Student: What surface does this antibody Fv cover? Its target is a Tox-MPTase3 domain-containing protein from Alphaproteobacteria.

Target: MRMSFVDQALFRKFRTYVKDDMPEVAKVGKIRRAFQRYGQLDRASLERALRWGEQPTIDVTPLSGSYGEFVPTPGNNVIKIDTDLVRKFEAGTDLVKTRSGAKVHLAGVTILHEMIHWADNIDGTDYPGEEGEKFERMVYGKVLHL

Starting binder: VH: QVQLQESGPGLVAPSQSLSITCTVSGFSLTDYVVNWVRQPPGKGLEWLGMIDSEGDTYYNSALKSRLSISKDNSKSQVFLKMNSLHTDDTARYYCARLSEIFIRYWGQGTTVTVSS VL: DIVLTQSPASLSASVGETVTITCRASGNVLRRLAWYQQKQGKSPQLLVYYANRLADGVPSRFSGSGSGTQYSLKINSLQPDDFGSYYCQHNFFPLTFGGGTKLEIK

A model of the two together, with the target as the first chain:
């Protein structure tokens, strides 16, 4: 994963989370199986995508009515994350509970949700549908929101 | 009132080092990102680098080997150091603060001439 | 790194005319584009950010537009105070200014 210098400088806790914590999610078997099933992405490709300096790019930008966005055009490697959600991450107010009651960062859930669409788009087509929501149900037990 | 003011040596010999101080007021360096930008006489603007609220630095890749940005939060000062000066480094040097993700507030700039 | 190319490099126009300055990026800058005005001997001043949002205190005769790799600054009904240089700037990968456009008013 990559971020612009300005996003790294302005969203320092989020930068550290993307750089240091996001790569560790590849160690979670349920997350790997969900990416294989809903994103058609194998373990090695998931590990590569989560490594700092690799595609995709995380763009922190204002969004209307969504936490994240991926536009399935050929060759698109940009995942957009809503600026207000990232500000809540920075303040520690984006924590949500899974079905089991564990707390997770909605900003991180949103990144992985959009990565499902990014991964599915690698072959030049994104299959429209709720594959990101299916990912969330499989991994977290429900679709997460604030 | 947000203010930035640059102070530099004016004249520096080639191969020497340049040191410029940006003194800020109206905001805390622990809350904002400060950029350095230069402008050679009669030419355009060139981004040099920036320092964030916690002191991490980000540089123009073409100049990175010669640049060092640092700060002293207690003195409200940001420092630019450039080594191995050439006559092409003659420019007006600005410090400037971000607002959100864009540069909003500029100092007046200080002119540095690199000449024998 | 994404390079910005401005055109024209210089422009002459009369008071009351409308002018358009363009900025082309070598890659998508995702509307992370700003426009600055610099009057002779002065520091740059922010005019437009996020491609089309006016900075506080900027007259509504200035407008920005564009997306992807192509952006424009339009100045309606030119005033004598609009004389100077104009720069586009992106902050995506990394931070880069365009080469500038010098606006001379007749």
């Amino acid at each position: 994963m990559r971020m612009s210098f300005v996003d790294q400088a302005l969203f320092r806790k989020f930068r550290t989370y993307v750089k240091d914590d996001m790569p560790e999610v590849a160690k979670v078997g349920k997350i790997r199986r969900a990416f294989q099933r809903y994103g058609q992405l194998d373990r090695a490709s998931l590990e590569r995508a989560l490594r700092w300096g690799e595609q995709p790019t995380i763009d922190v930008t204002p969004l209307s009515g969504s936490y994240g966005e991926f536009v399935p055009t050929p060759g698109n490697n940009v995942i957009k994350i809503d600026t207000d959600l990232v500000r809540k991450f920075e303040a520690g107010t984006d924590l949500v509970k899974t079905r089991s009651g564990a707390k997770v960062h909605l900003a991180g859930v949103t990144i992985l949700h959009e990565m499902i669409h990014w991964a599915d788009n690698i072959d030049g087509t994104d299959y429209p549908g709720e594959e990101g929501e299916k990912f969330e149900r499989m991994v977290y037990g429900k679709v997460l929101h604030l | 009132q947000v203010q930035l003011q640059e102070s530099g040596p004016g004249l520096v010999a080639p191969s020497q080092s340049l040191s410029i101080t940006c003194t800020v007021s109206g905001f805390s360096l622990t809350d904002y990102v400060v950029n350095w930008v230069r402008q050679p006489p009669g030419k355009g603007l060139e981004w040099l680098g920036m320092i964030d609220s916690e002191g991490d630095t980000y540089y123009n890749s073409a100049l990175k080997s010669r640049l060092s940005i640092s700060k002293d939060n207690s003195k409200s000062q940001v420092f630019l150091k450039m080594n191995s000066l050439h006559t092409d480094d003659t420019a007006r040097y600005y410090c400037a603060r971000l607002s959100e993700i864009f540069i909003r507030y500029w100092g007046q700039g200080t002119t540095v001439t690199v000449s024998s | 790194d994404i390079v910005l190319t401005q055109s024209p490099a210089s422009l002459s126009a009369s008071v009351g005319e409308t002018v358009t300055i363009t900025c082309r990026a070598s890659g998508n800058v995702l509307r992370r584009l700003a426009w600055y005005q610099q009057k002779q001997g002065k520091s740059p001043q922010l005019l437009v950010y996020y491609a089309n949002r006016l900075a506080d205190g900027v007259p509504s005769r200035f407008s920005g537009s564009g997306s992807g790799t192509q952006y424009s600054l339009k100045i309606n009904s030119l005033q004598p105070d609009d004389f100077g240089s104009y720069y586009c700037q992106h902050n995506f990968f990394p931070l880069t200014f365009g080469g500038g456009t010098k606006l001379e008013i007749k």

Tutor: It covers a helix carrying F5, V6, A9, L10, R12 and R15, and neighbouring strands around D59 and V78. Target residues have no prefix; H: and L: mark the binder's heavy and light chains, each numbered sequentially. All structures and binding effects here are computed, not measured. Each design builds on the best so far, the template.

Student: What would you expect from H:E54D, L:R32T and L:F92S together?

Tutor: Expect much weaker binding. In CDR-L1, L:R32 forms salt bridges with D7 and D59 and hydrogen-bonds to the V60 backbone, whereas threonine hardly reaches D59. L:S92 gives up packing against T57. These losses probably outweigh the new salt bridge from H:D54 to R12.

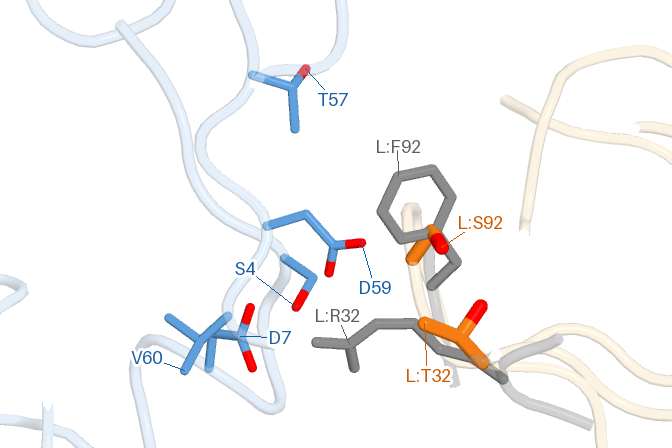
L:R32T and L:F92S near D7, T57 and D59, with old side chains gray, new ones orange and target residues blue. Here and below, any dashes link polar atoms that lie close in one sampled model; the text goes by what most predictions agree on, which may be fewer bonds.

Student: Does L:L30Y make the binder stick better?

Tutor: Yes, predicted binding improves, and this becomes the template. Leucine lies against D59 and V78; tyrosine keeps V78 and hydrogen-bonds to N76, while L:F92 settles against D59 and V78. Leucine may simply fit these strands less well.

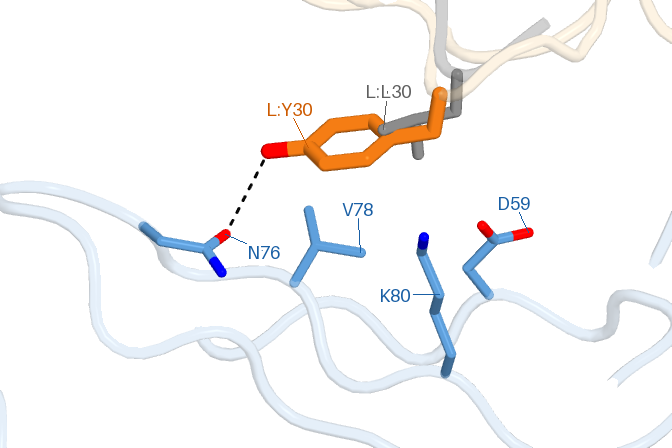
L:L30Y beside D59, N76 and V78.

Student: Is binding lower or higher after H:Y58W?

Tutor: Neither; the prediction is essentially the same, so the template stays. Either ring at this CDR-H2 position covers F5, Q8 and A9. Tryptophan trades a hydrogen bond to R15 for packing against it, apparently an even exchange.

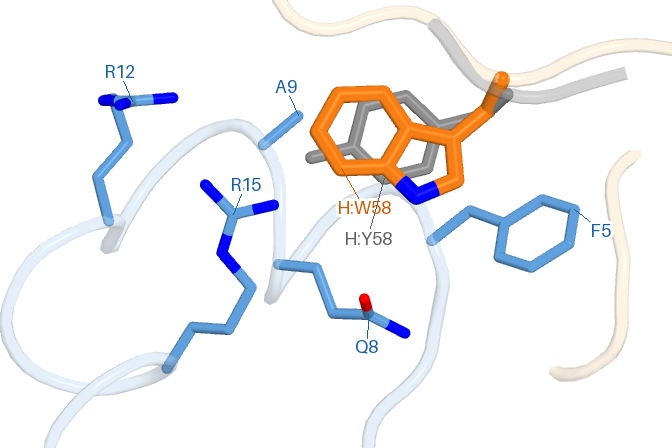
H:Y58W beside F5, Q8, A9 and R15.

Student: Does combining H:Y58W with L:F93G and L:P94S cost us anything?

Tutor: No, it gains predicted binding and becomes the template. In CDR-L3, L:F93 rested on R2, M3, S4 and T57; glycine instead hydrogen-bonds through its backbone to S4 and the backbone of F5. L:S94 touches F5 as proline did. H:W58 adds a hydrogen bond to Q8, and salt bridges join H:D52 to R15 and H:E100 to R87, though L:R32 loses a hydrogen bond to S4. A more flexible loop may seat better, but no single swap can take the credit.

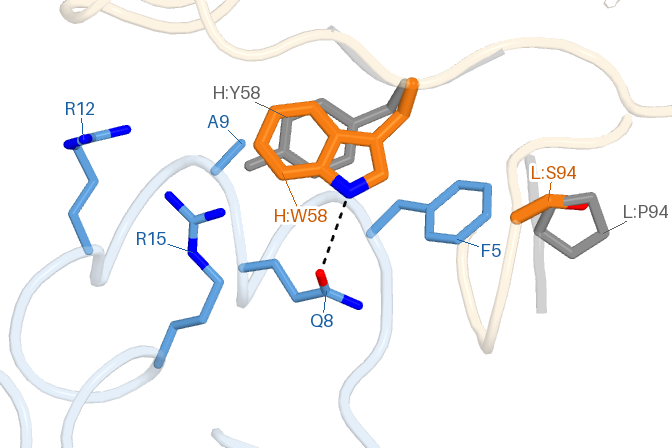
H:Y58W and L:P94S near F5, Q8 and R15.

Student: What should I expect from H:E100N?

Tutor: Expect roughly unchanged binding, and no new template. Asparagine in CDR-H3 only grazes L10 and R87, so the glutamate's salt bridge to R87 seems to contribute little.

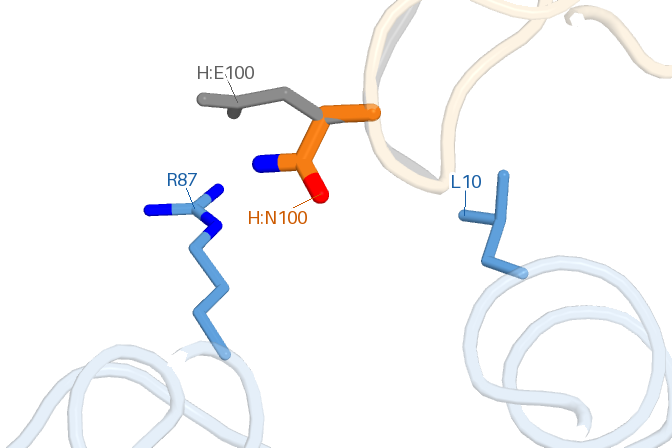
H:E100N near L10 and R87.

Student: Do H:D52T, L:Y30W and L:S94Y improve the grip?

Tutor: No, modelled binding is far worse. H:T52 keeps A9 but loses the salt bridges to R12 and R15. L:W30 lies against N76, V78 and K80 without tyrosine's hydrogen bond, and L:Y94 still touches F5. Hydrogen bonds from H:W58 to Q8 and L:G93 to S4 also disappear. Lost charge or added bulk could be responsible.

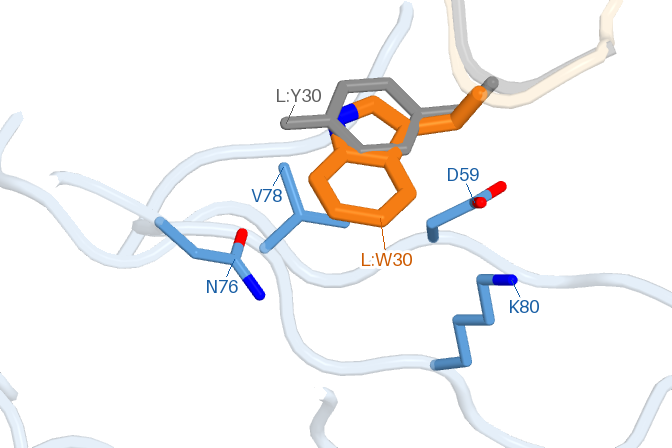
L:Y30W beside N76, V78 and K80.

Student: Does binding go up or down with H:L98T?

Tutor: Neither, by the prediction, so the template keeps leucine. Both side chains reach L10 from CDR-H3. H:V33 gains contact with L10 while L:L95 leaves V6, suggesting that this patch can adjust to a smaller residue.

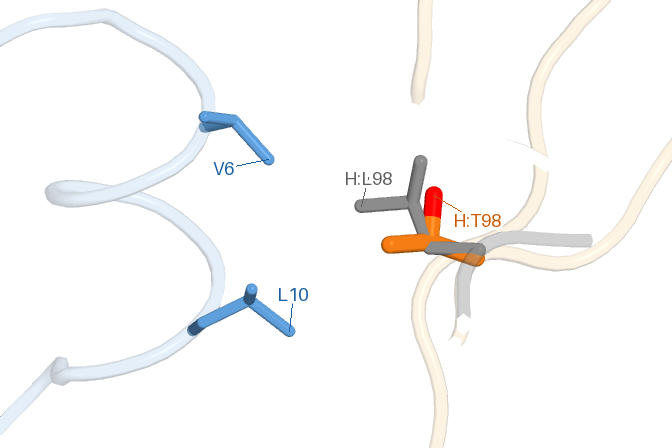
H:L98T near V6 and L10.

Student: Is there a price for L:R32S?

Tutor: Yes, a large loss of predicted binding. Serine only brushes D59, giving up the salt bridges to D7 and D59 and the hydrogen bond to V60. L:G93 also loses its bond to S4. This swap isolates the arginine, whose length and positive charge probably let it link the helix and the strand.

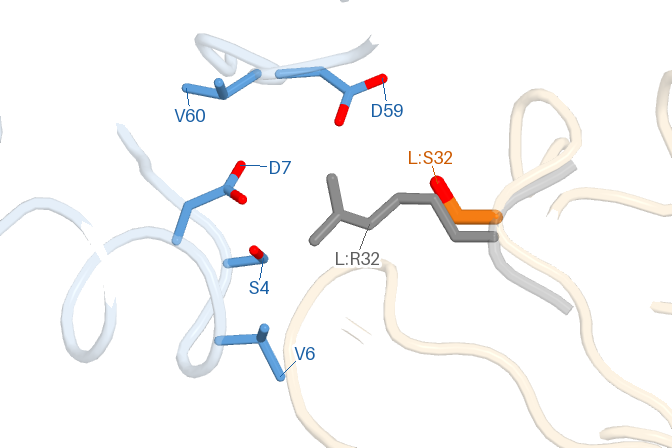
L:R32S beside D7, D59 and V60.

Student: What would happen with H:D52V, H:D56W and L:R53V?

Tutor: Expect weaker binding. The CDR-H2 aspartates each paired with R12 and R15; now valine merely touches A9 and R12, and tryptophan leans on the arginines. L:V53 loses a faint contact with P62. Packing seems a poor substitute for charge pairing here, although the swaps are not separated.

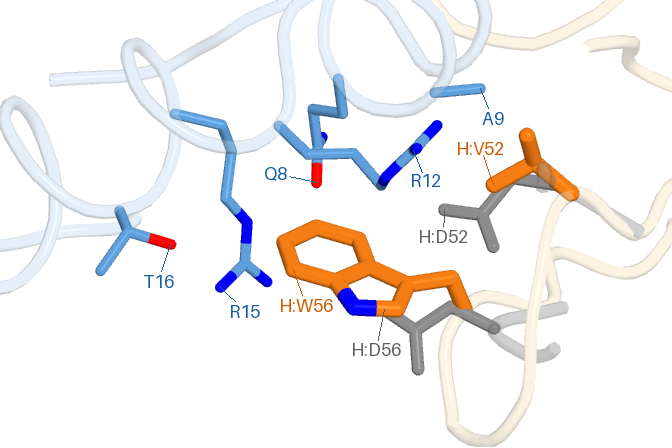
H:D52V and H:D56W near A9, R12 and R15.

Student: Does the binder hold on better with H:W58Y, L:Y30L and L:G93F?

Tutor: No, it is predicted to bind far worse. This restores the starting sequence except for L:S94. Hydrogen bonds to Q8, N76 and S4 go, as does the salt bridge from H:D52 to R15, though H:Y58 regains its bond to R15. L:F93 rests on R2 and M3 and keeps the backbone bond to F5. Evidently L:S94 alone cannot sustain the modelled gains.

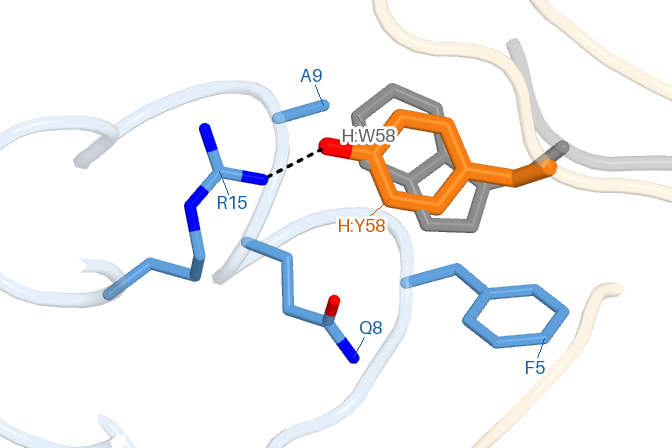
H:W58Y beside F5, Q8, A9 and R15.

Student: Is binding lower or higher after H:E54Q?

Tutor: Essentially the same in the prediction, so the template stands. Glutamate lies against R12 without a salt bridge, and glutamine does likewise. Charge appears unnecessary at this CDR-H2 position.

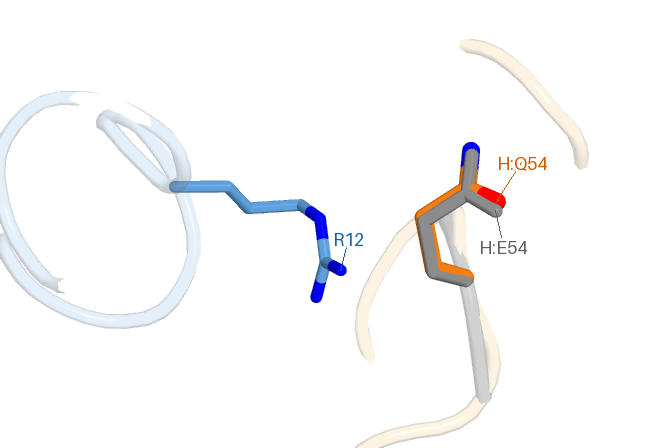
H:E54Q beside R12.

Student: Does L:Y30M cost us anything?

Tutor: No, computed binding holds, though the template keeps tyrosine. Methionine retains V78 without hydrogen-bonding to N76, so that bond looks dispensable. The contacts do not explain why methionine matches tyrosine when leucine falls short.

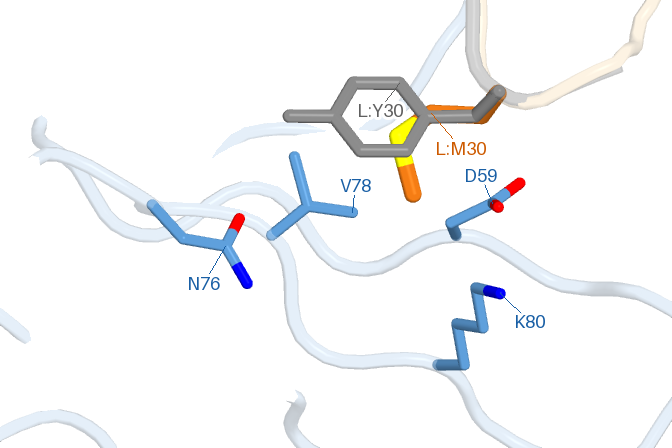
L:Y30M near N76 and V78.

Student: What would you expect from H:W58F?

Tutor: Expect about the same binding, with tryptophan staying in the template. Phenylalanine loses the Q8 hydrogen bond and the R15 contact but still covers F5, Q8 and A9. An aromatic face against the helix is probably enough.

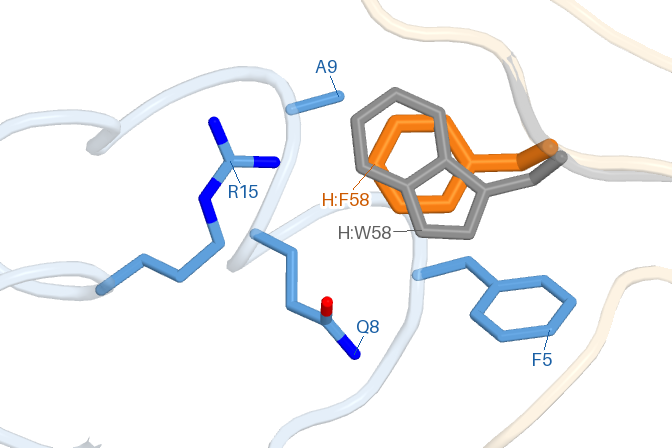
H:W58F beside F5, Q8, A9 and R15.

Student: Does a design with H:Y59I, L:R32H and L:F92L stick better?

Tutor: No, predicted binding falls sharply. Histidine touches and hydrogen-bonds to D59, but lacks arginine's salt bridges and its bond to V60. L:L92 leaves T57 and V78 and only skims S4, while H:I59 loses a marginal contact with F5. The light-chain losses are the likelier cause.

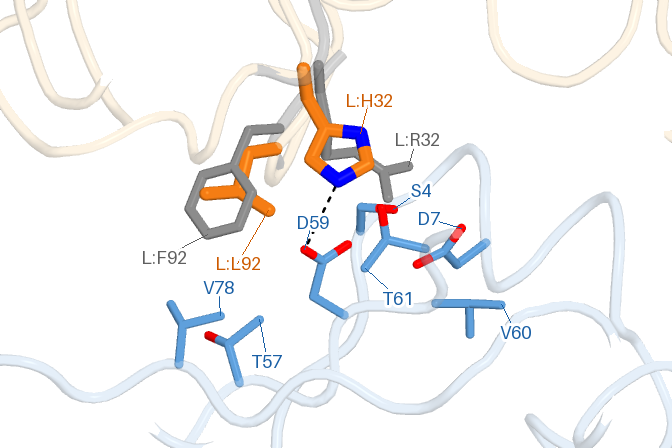
L:R32H and L:F92L near D7, T57, D59 and V78.

Student: Is binding lower or higher with L:R32N?

Tutor: Lower, according to the prediction. Asparagine hydrogen-bonds to D59, but is neutral and probably too short to engage D7 and V60 as arginine does. The bond from L:G93 to S4 is lost as well.

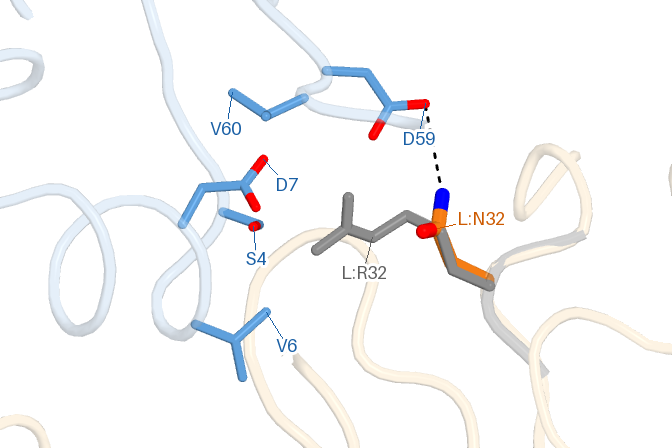
L:R32N beside D7, D59 and V60.

Student: Which design comes out best overall?

Tutor: The template carrying H:Y58W, L:L30Y, L:F93G and L:P94S. It is predicted to bind better than the start, with a confidently modelled interface.

Final binder: VH: QVQLQESGPGLVAPSQSLSITCTVSGFSLTDYVVNWVRQPPGKGLEWLGMIDSEGDTWYNSALKSRLSISKDNSKSQVFLKMNSLHTDDTARYYCARLSEIFIRYWGQGTTVTVSS VL: DIVLTQSPASLSASVGETVTITCRASGNVYRRLAWYQQKQGKSPQLLVYYANRLADGVPSRFSGSGSGTQYSLKINSLQPDDFGSYYCQHNFGSLTFGGGTKLEIK

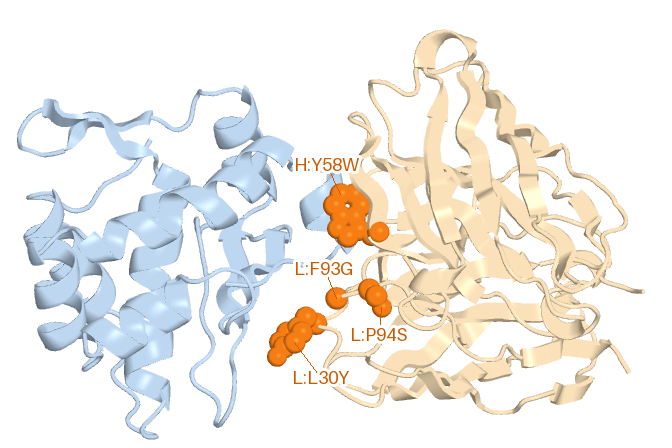
The final complex, with the target pale blue, the binder pale orange and side chains that differ from the start as orange spheres.

Student: So what does this target want from a binder?

Tutor: The predictions favor matched charges on either side of a hydrophobic patch. The clearest preference is L:R32, facing D7, D59 and the V60 backbone. Aspartates at H:52 and H:56 appear to suit R12 and R15, and L:F92 to suit T57 and V78, though that evidence comes from combined swaps. H:V33, H:W47, H:M50, H:I101 and L:L95 cover the patch of F5, V6, A9 and L10, but no design varies them.

The predictions also favor tyrosine or methionine at L:30, and L:G93 with L:S94 alongside an aromatic residue at H:58. Positions H:54, H:98 and H:100 tolerate the modest swaps tried. Avoid shorter, uncharged replacements for L:R32, and be wary of trading the CDR-H2 aspartates for packing or restoring bulk at L:93.